# A helical minibinder on the surface of YaeO

The surface covered by this binder combined a helical stretch, bearing acidic and hydrophobic side chains, with neighbouring strands and loops. It belonged to YaeO, the Rho-specific inhibitor of transcription termination from Planctobacterium marinum. The binder, 86 residues long, faced it mainly with its fourth and fifth helices. All structures and binding outcomes here were computed, and none was measured in an assay.

Target sequence: MLSCDLHDYLEIICMFHYEVSITLKNDTDIDGKALDVGLNAERQEVLTLESKSGIEAVLVEQIKLIEVLTPGARFKQVSLV

Starting binder: SLEELRRALERFLRENPEIAGELSDEFMRKAREVFRVAGDPDRALDLVRQLRHRVRPLEAERVGDPRVKELRIILREIQKTLLEMQ

Structure prediction before any mutation:
Amino acid sequence: MLSCDLHDYLEIICMFHYEVSITLKNDTDIDGKALDVGLNAERQEVLTLESKSGIEAVLVEQIKLIEVLTPGARFKQVSLV
Amino acid sequence: SLEELRRALERFLRENPEIAGELSDEFMRKAREVFRVAGDPDRALDLVRQLRHRVRPLEAERVGDPRVKELRIILREIQKTLLEMQ
């Protein structure tokens, strides 16, 4: 499970539905509006986004950086590495 | 509103005794305290953080349980409302 501090950041991103740019560990980018964070059946943390191509589920363990694009957000980025 | 969320949390716990039974008396006391001290949002937010931390092991134990997801969402909405009061 994620640390309590990191999970708190992800909860805030989802509760305010921030627009984010997610950089994965393989250097792929995914942009979208954060919808939810929770566990899948394998007990992995999953961040759900609404992107241009629809609803995407991203394993939090594959994320290295989340940049918050929403102006006036409570923070600008979260590093997961 | 916080009053609506207080009622939603109380209703949830009443309607889901199996989930409520897995939570502690300390959880119940802290849940009531959140609303009692809501005039001090920093103090109320710290309590909500503690409640969320208590629910995380339950979520891991009961993956996919819609009742645990509902509880998590109620706590998230309480936290959101308190953050907006700051």

Each round made replacements in the binder and compared the variant with the working design, the best up to that point.

## 1. Position 72

With R to F at position 72, the variant was predicted to perform far worse against the target than the starting design. In the fifth helix, R72 had formed a salt bridge with target D36 and a hydrogen bond to the backbone of V37. Phenylalanine could supply neither, which probably explains why the variant found no reliable placement.

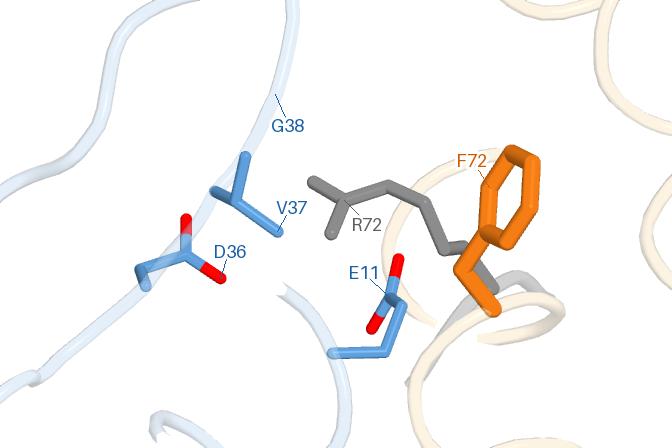
R to F at position 72 near target E11, D36 and V37, with the old side chain gray, the new one orange and target residues blue. Only one of the repeated predictions is pictured each time, with dashes for its possible hydrogen bonds; the text goes by what most predictions agree on, which may be fewer bonds.

## 2. Positions 56, 80 and 83

After R to Q at position 56, K to L at position 80 and L to Y at position 83, predicted binding fell sharply. R56, in the fourth helix, had paired with target E45 and hydrogen-bonded to H7 and the L2 backbone. K80 and L83, in the fifth, had both rested against target F16. The variant's placement was too uncertain to apportion blame.

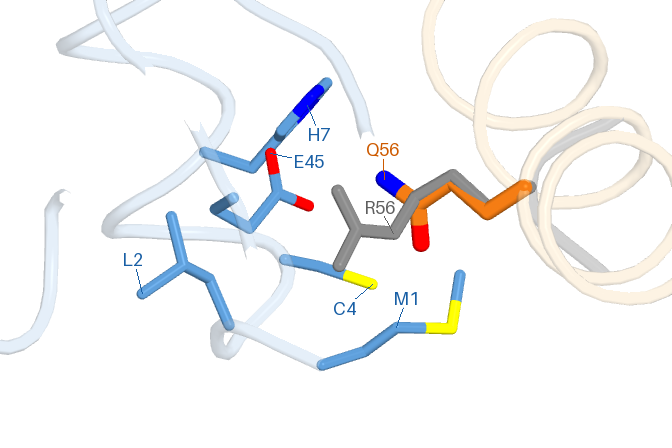
R to Q at position 56, laid onto the earlier pose, near target M1, L2, H7 and E45.

## 3. Positions 52 and 61

In predicted binding, R to Q at position 52 with E to H at position 61 was a large step backward. R52 had engaged target H7, D8 and E11, whereas E61 had only grazed target R43. No dependable complex emerged. Losing the salt bridge to D8 was a plausible cause, though neither fourth-helix replacement was tested alone.

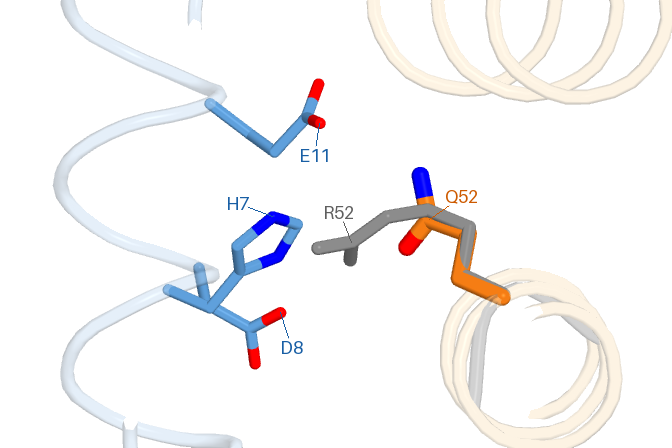
R to Q at position 52, laid onto the earlier pose, near target H7, D8 and E11.

## 4. Position 83

The variant with L to F at position 83 was predicted to outperform the working design, and succeeded it. Leucine had lain against target F16 and R74. Phenylalanine kept these partners and also reached I12 and M15, suggesting that its broad ring covered the hydrophobic patch more fully. Elsewhere, binder H53 gained a hydrogen bond to target D8, and binder E84 left F16.

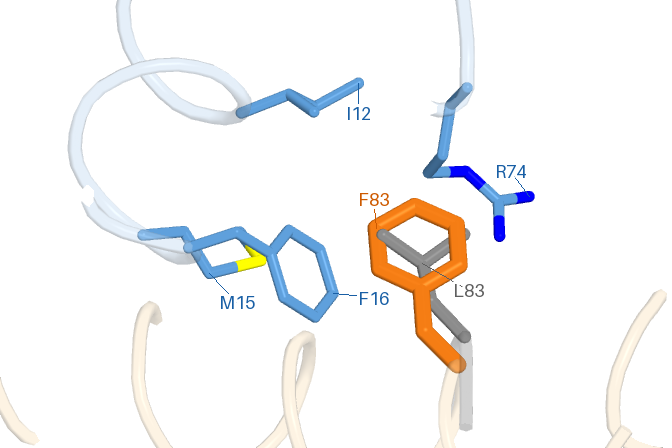
L to F at position 83 near target I12, M15, F16 and R74.

## 5. Positions 48 and 60

Modelled binding improved after V to A at position 48 and A to R at position 60, both in the fourth helix, and the pair was carried forward. Position 48 had no persistent target contact before or after. A60 had hydrogen-bonded to target R43 through its own backbone. Arginine retained that bond, added one to the R43 backbone and leaned on L39. Its reach may have helped, but the replacements were not separated.

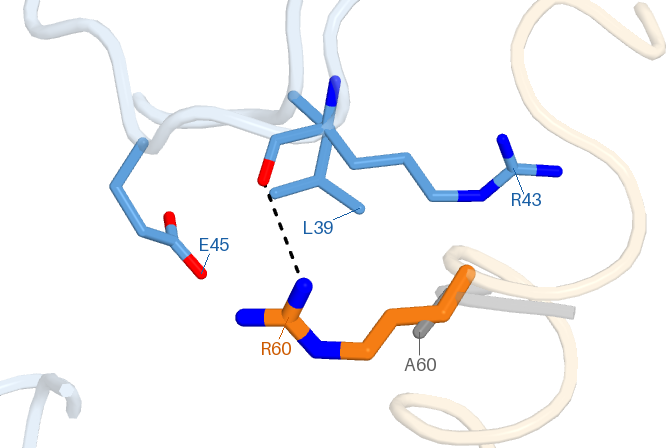
A to R at position 60 near target L39, R43 and E45.

## 6. Positions 56, 60 and 72

Combining R to K at position 56, R to K at position 60 and R to F at position 72 was a major step backward in predicted binding. The arginines had held target E45, R43 and D36, respectively, and the variant could not be placed with confidence. Since F72 alone had behaved likewise, the round revealed little about the lysines.

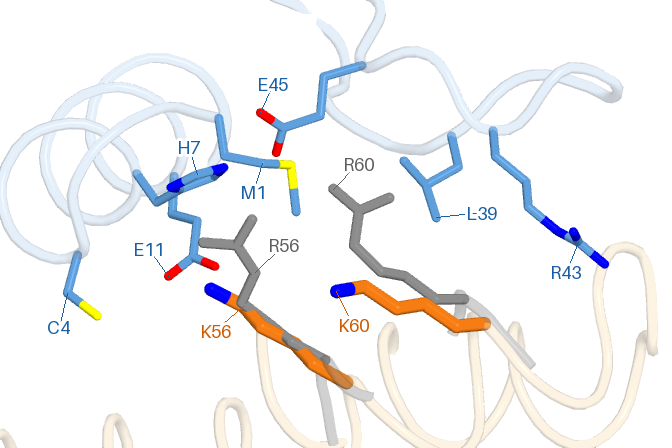
R to K at positions 56 and 60 near target H7, L39, R43 and E45.

## 7. Positions 60, 63 and 86

With R to W at position 60, V to N at position 63 and Q to Y at position 86, the variant was predicted to perform worse than the working design. Tryptophan lay against target M1, L39 and R43 but lost arginine's hydrogen bond to the R43 backbone. In the adjoining loop, N63 kept valine's contact with R43 and bonded to the target's N40 backbone. Terminal Y86 gave up a marginal contact with target R74. The added contacts evidently brought no net benefit.

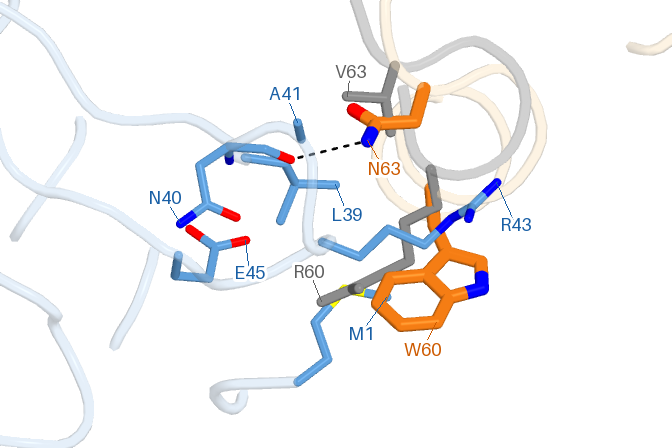
R to W at position 60 and V to N at position 63 near target M1, L39, N40 and R43.

## 8. Position 80

Computed binding was essentially unchanged after K to R at position 80, and lysine stayed. Both side chains rested on target M15 and F16, so the long aliphatic stem they share probably mattered more than the form of the charged tip.

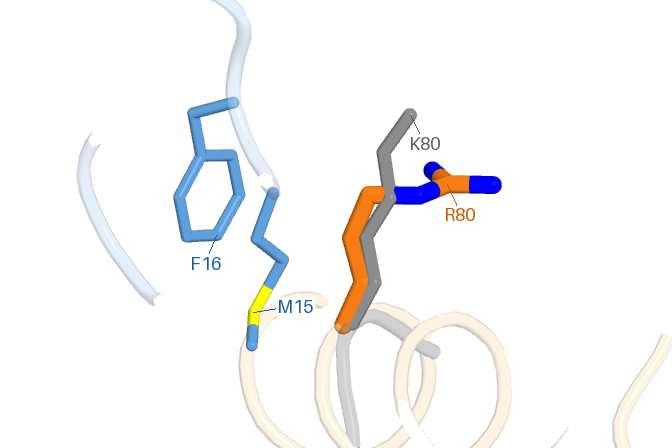
K to R at position 80 near target M15 and F16.

## 9. Positions 52 and 56

For predicted binding, R to K at position 52 with R to M at position 56 was a step backward. Lysine preserved the contacts with target D8 and E11 and hydrogen-bonded to H7. Methionine touched target C4 and H7 but, being uncharged, forfeited the salt bridge to E45. That seemed the likelier cost, although it was not isolated.

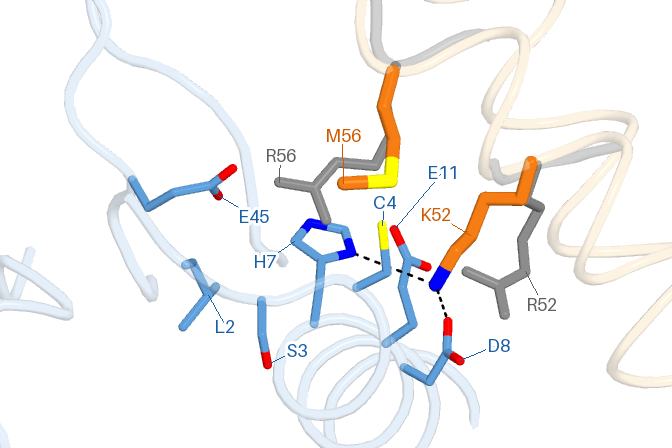
R to K at position 52 and R to M at position 56 near target C4, H7, D8, E11 and E45.

## 10. Position 76

The variant with R to A at position 76 performed far worse than the working design in the prediction. From the fifth helix, R76 had bridged target E11 and D36 while lying against M15. Alanine kept only the M15 contact. Binder R52 formed a salt bridge with E11, and R56 traded E45 for D8, but this rearrangement apparently could not replace a positive charge between the two carboxylates.

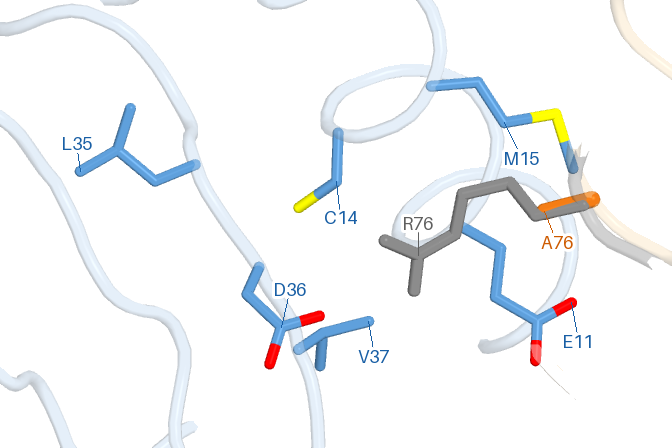
R to A at position 76 near target E11, M15 and D36.

## 11. Position 83

Predicted binding declined after F to L at position 83. Leucine still met target F16 and R74 but no longer reached I12 or M15, and a salt bridge gained between binder R49 and target D8 did not compensate. This reversal of round 4 supported the value of the ring's wider coverage.

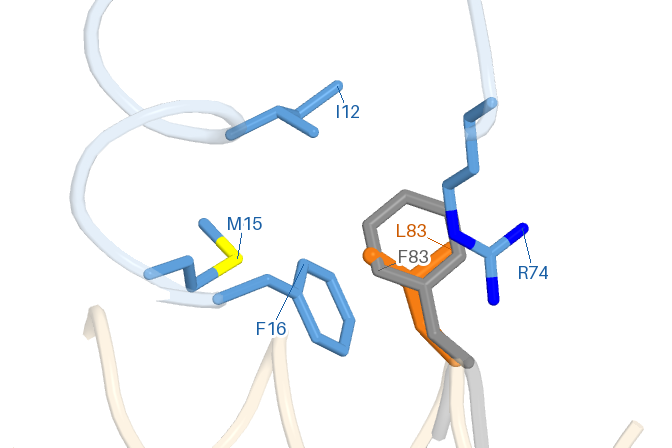
F to L at position 83 near target I12, M15, F16 and R74.

## 12. Position 72

In modelled binding, R to G at position 72 was a severe setback. The bonds to target D36 and V37 vanished, the binder shifted, and its R52 and R56 lost their salt bridges to D8 and E45 while forming others. Glycine can also weaken a helix, but the similar result with phenylalanine pointed to the missing guanidinium group.

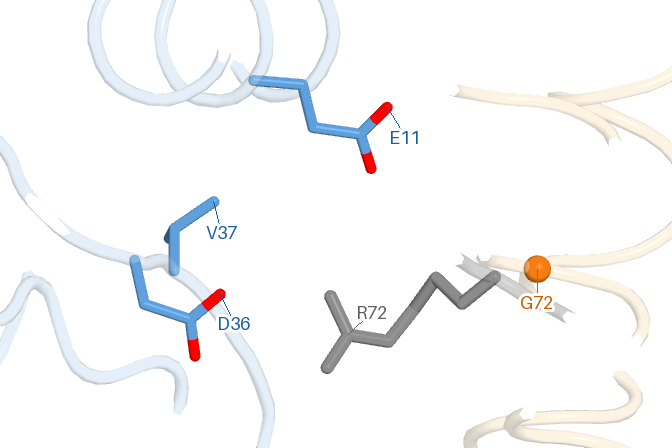
R to G at position 72 near target E11, D36 and V37.

## 13. Positions 72, 79 and 83

With R to E at position 72, Q to M at position 79 and F to W at position 83, the variant was predicted to fall far below the working design. E72 lost arginine's hold on target D36 and V37, and may have been repelled by the aspartate. M79 lacked glutamine's contact with target M15. W83 also left M15, although its backbone bonded to R74. Earlier rounds made position 72 the leading suspect.

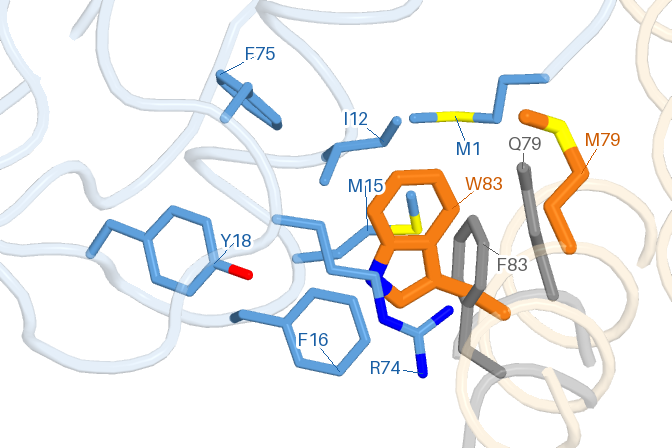
F to W at position 83 and Q to M at position 79 near target I12, M15, F16 and R74.

## 14. Positions 49 and 60

Computed binding weakened after R to A at position 49 and R to S at position 60. Alanine, in the fourth helix, lost arginine's contact with target D8. Serine kept its own backbone bond to target R43 but reached neither L39 nor the R43 backbone. Either shortening could have been responsible.

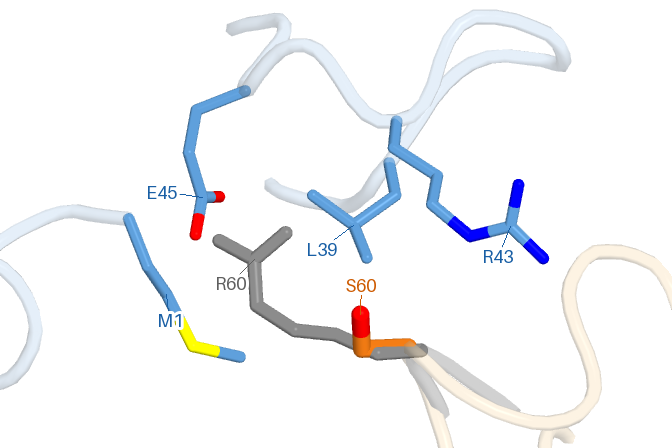
R to S at position 60 near target L39, R43 and E45.

## 15. Positions 18, 22 and 73

Together, E to D at position 18, E to Q at position 22 and I to L at position 73 were a predicted improvement in binding, and all entered the working design. Positions 18 and 22 lay in the second helix and 73 in the fifth, and none touched the target consistently before or after. Binder R60 gained packing against target R43, but the contacts offered no clear explanation.

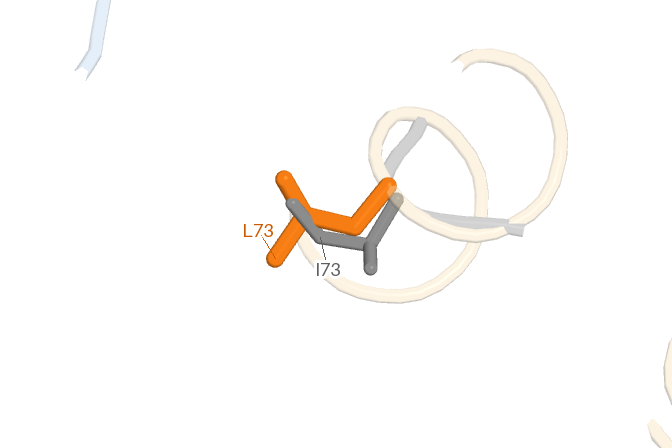
I to L at position 73, with no target residue close enough to be drawn.

## 16. Positions 61, 69 and 83

The variant with E to Q at position 61, K to R at position 69 and F to W at position 83 was predicted to perform worse than the working design. Q61 lost a faint contact with target R43, while R69, in the fifth helix, turned a glancing contact with target D36 into a salt bridge. Tryptophan met the same residues as phenylalanine. These contacts did not account for the decline.

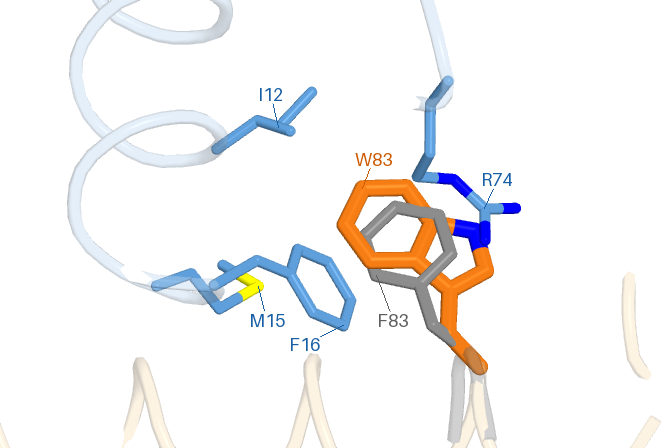
F to W at position 83 near target I12, M15, F16 and R74.

## 17. Position 53

Predicted binding was reduced after H to F at position 53, in the fourth helix. Both rings lay against target C4 and D8, but only histidine could hydrogen-bond to D8. Leaving that carboxylate beside a nonpolar ring was the probable cost, though binder R60 also lost its packing against target R43.

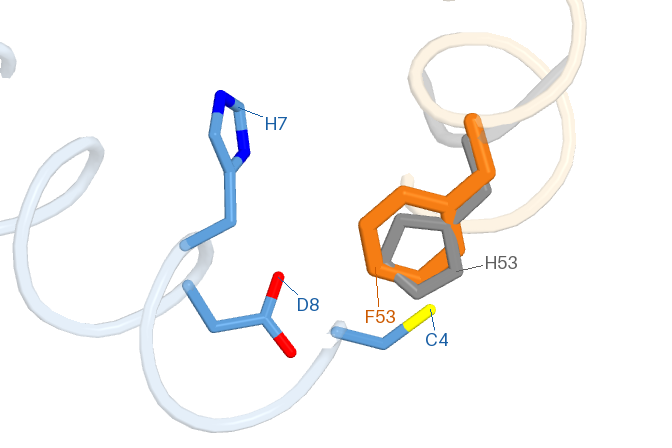
H to F at position 53 near target C4, H7 and D8.

## What the target favored

The best design came from round 15 and differed from the start at D18, Q22, A48, R60, L73 and F83. It was predicted to bind far better than the starting design, with a confidently modelled interface.

Final binder: SLEELRRALERFLRENPDIAGQLSDEFMRKAREVFRVAGDPDRALDLARQLRHRVRPLERERVGDPRVKELRLILREIQKTLFEMQ

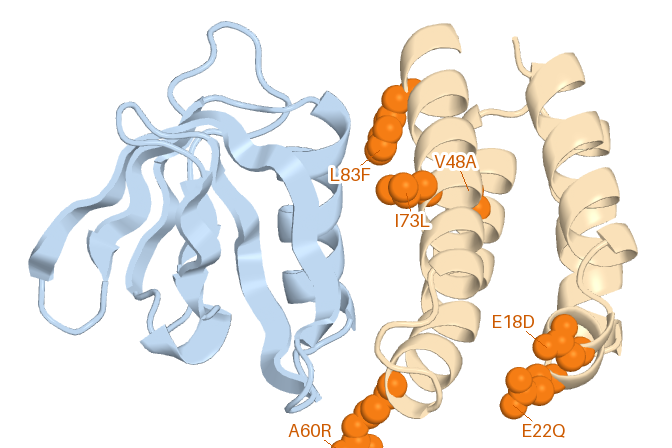
The final complex, with the target pale blue, the binder pale orange and side chains that differ from the start as orange spheres.

The predictions favored positive side chains facing the target's carboxylates. The clearest cases were binder R72, holding target D36 and the V37 backbone, and R76, spanning E11 and D36. Along the fourth helix, R49 and R52 paired with target D8, R56 paired with E45, and R60 reached L39 and R43, although these positions were changed only in combinations. Position 53 preferred histidine, a ring able to hydrogen-bond to D8.

On the hydrophobic patch of target I12, M15 and F16, the predictions favored phenylalanine at binder position 83, with lysine or arginine serving equally at 80. The changes to avoid were removing or reversing the charge at 72, truncating 76, shrinking 83 to leucine and placing a nonpolar ring at 53.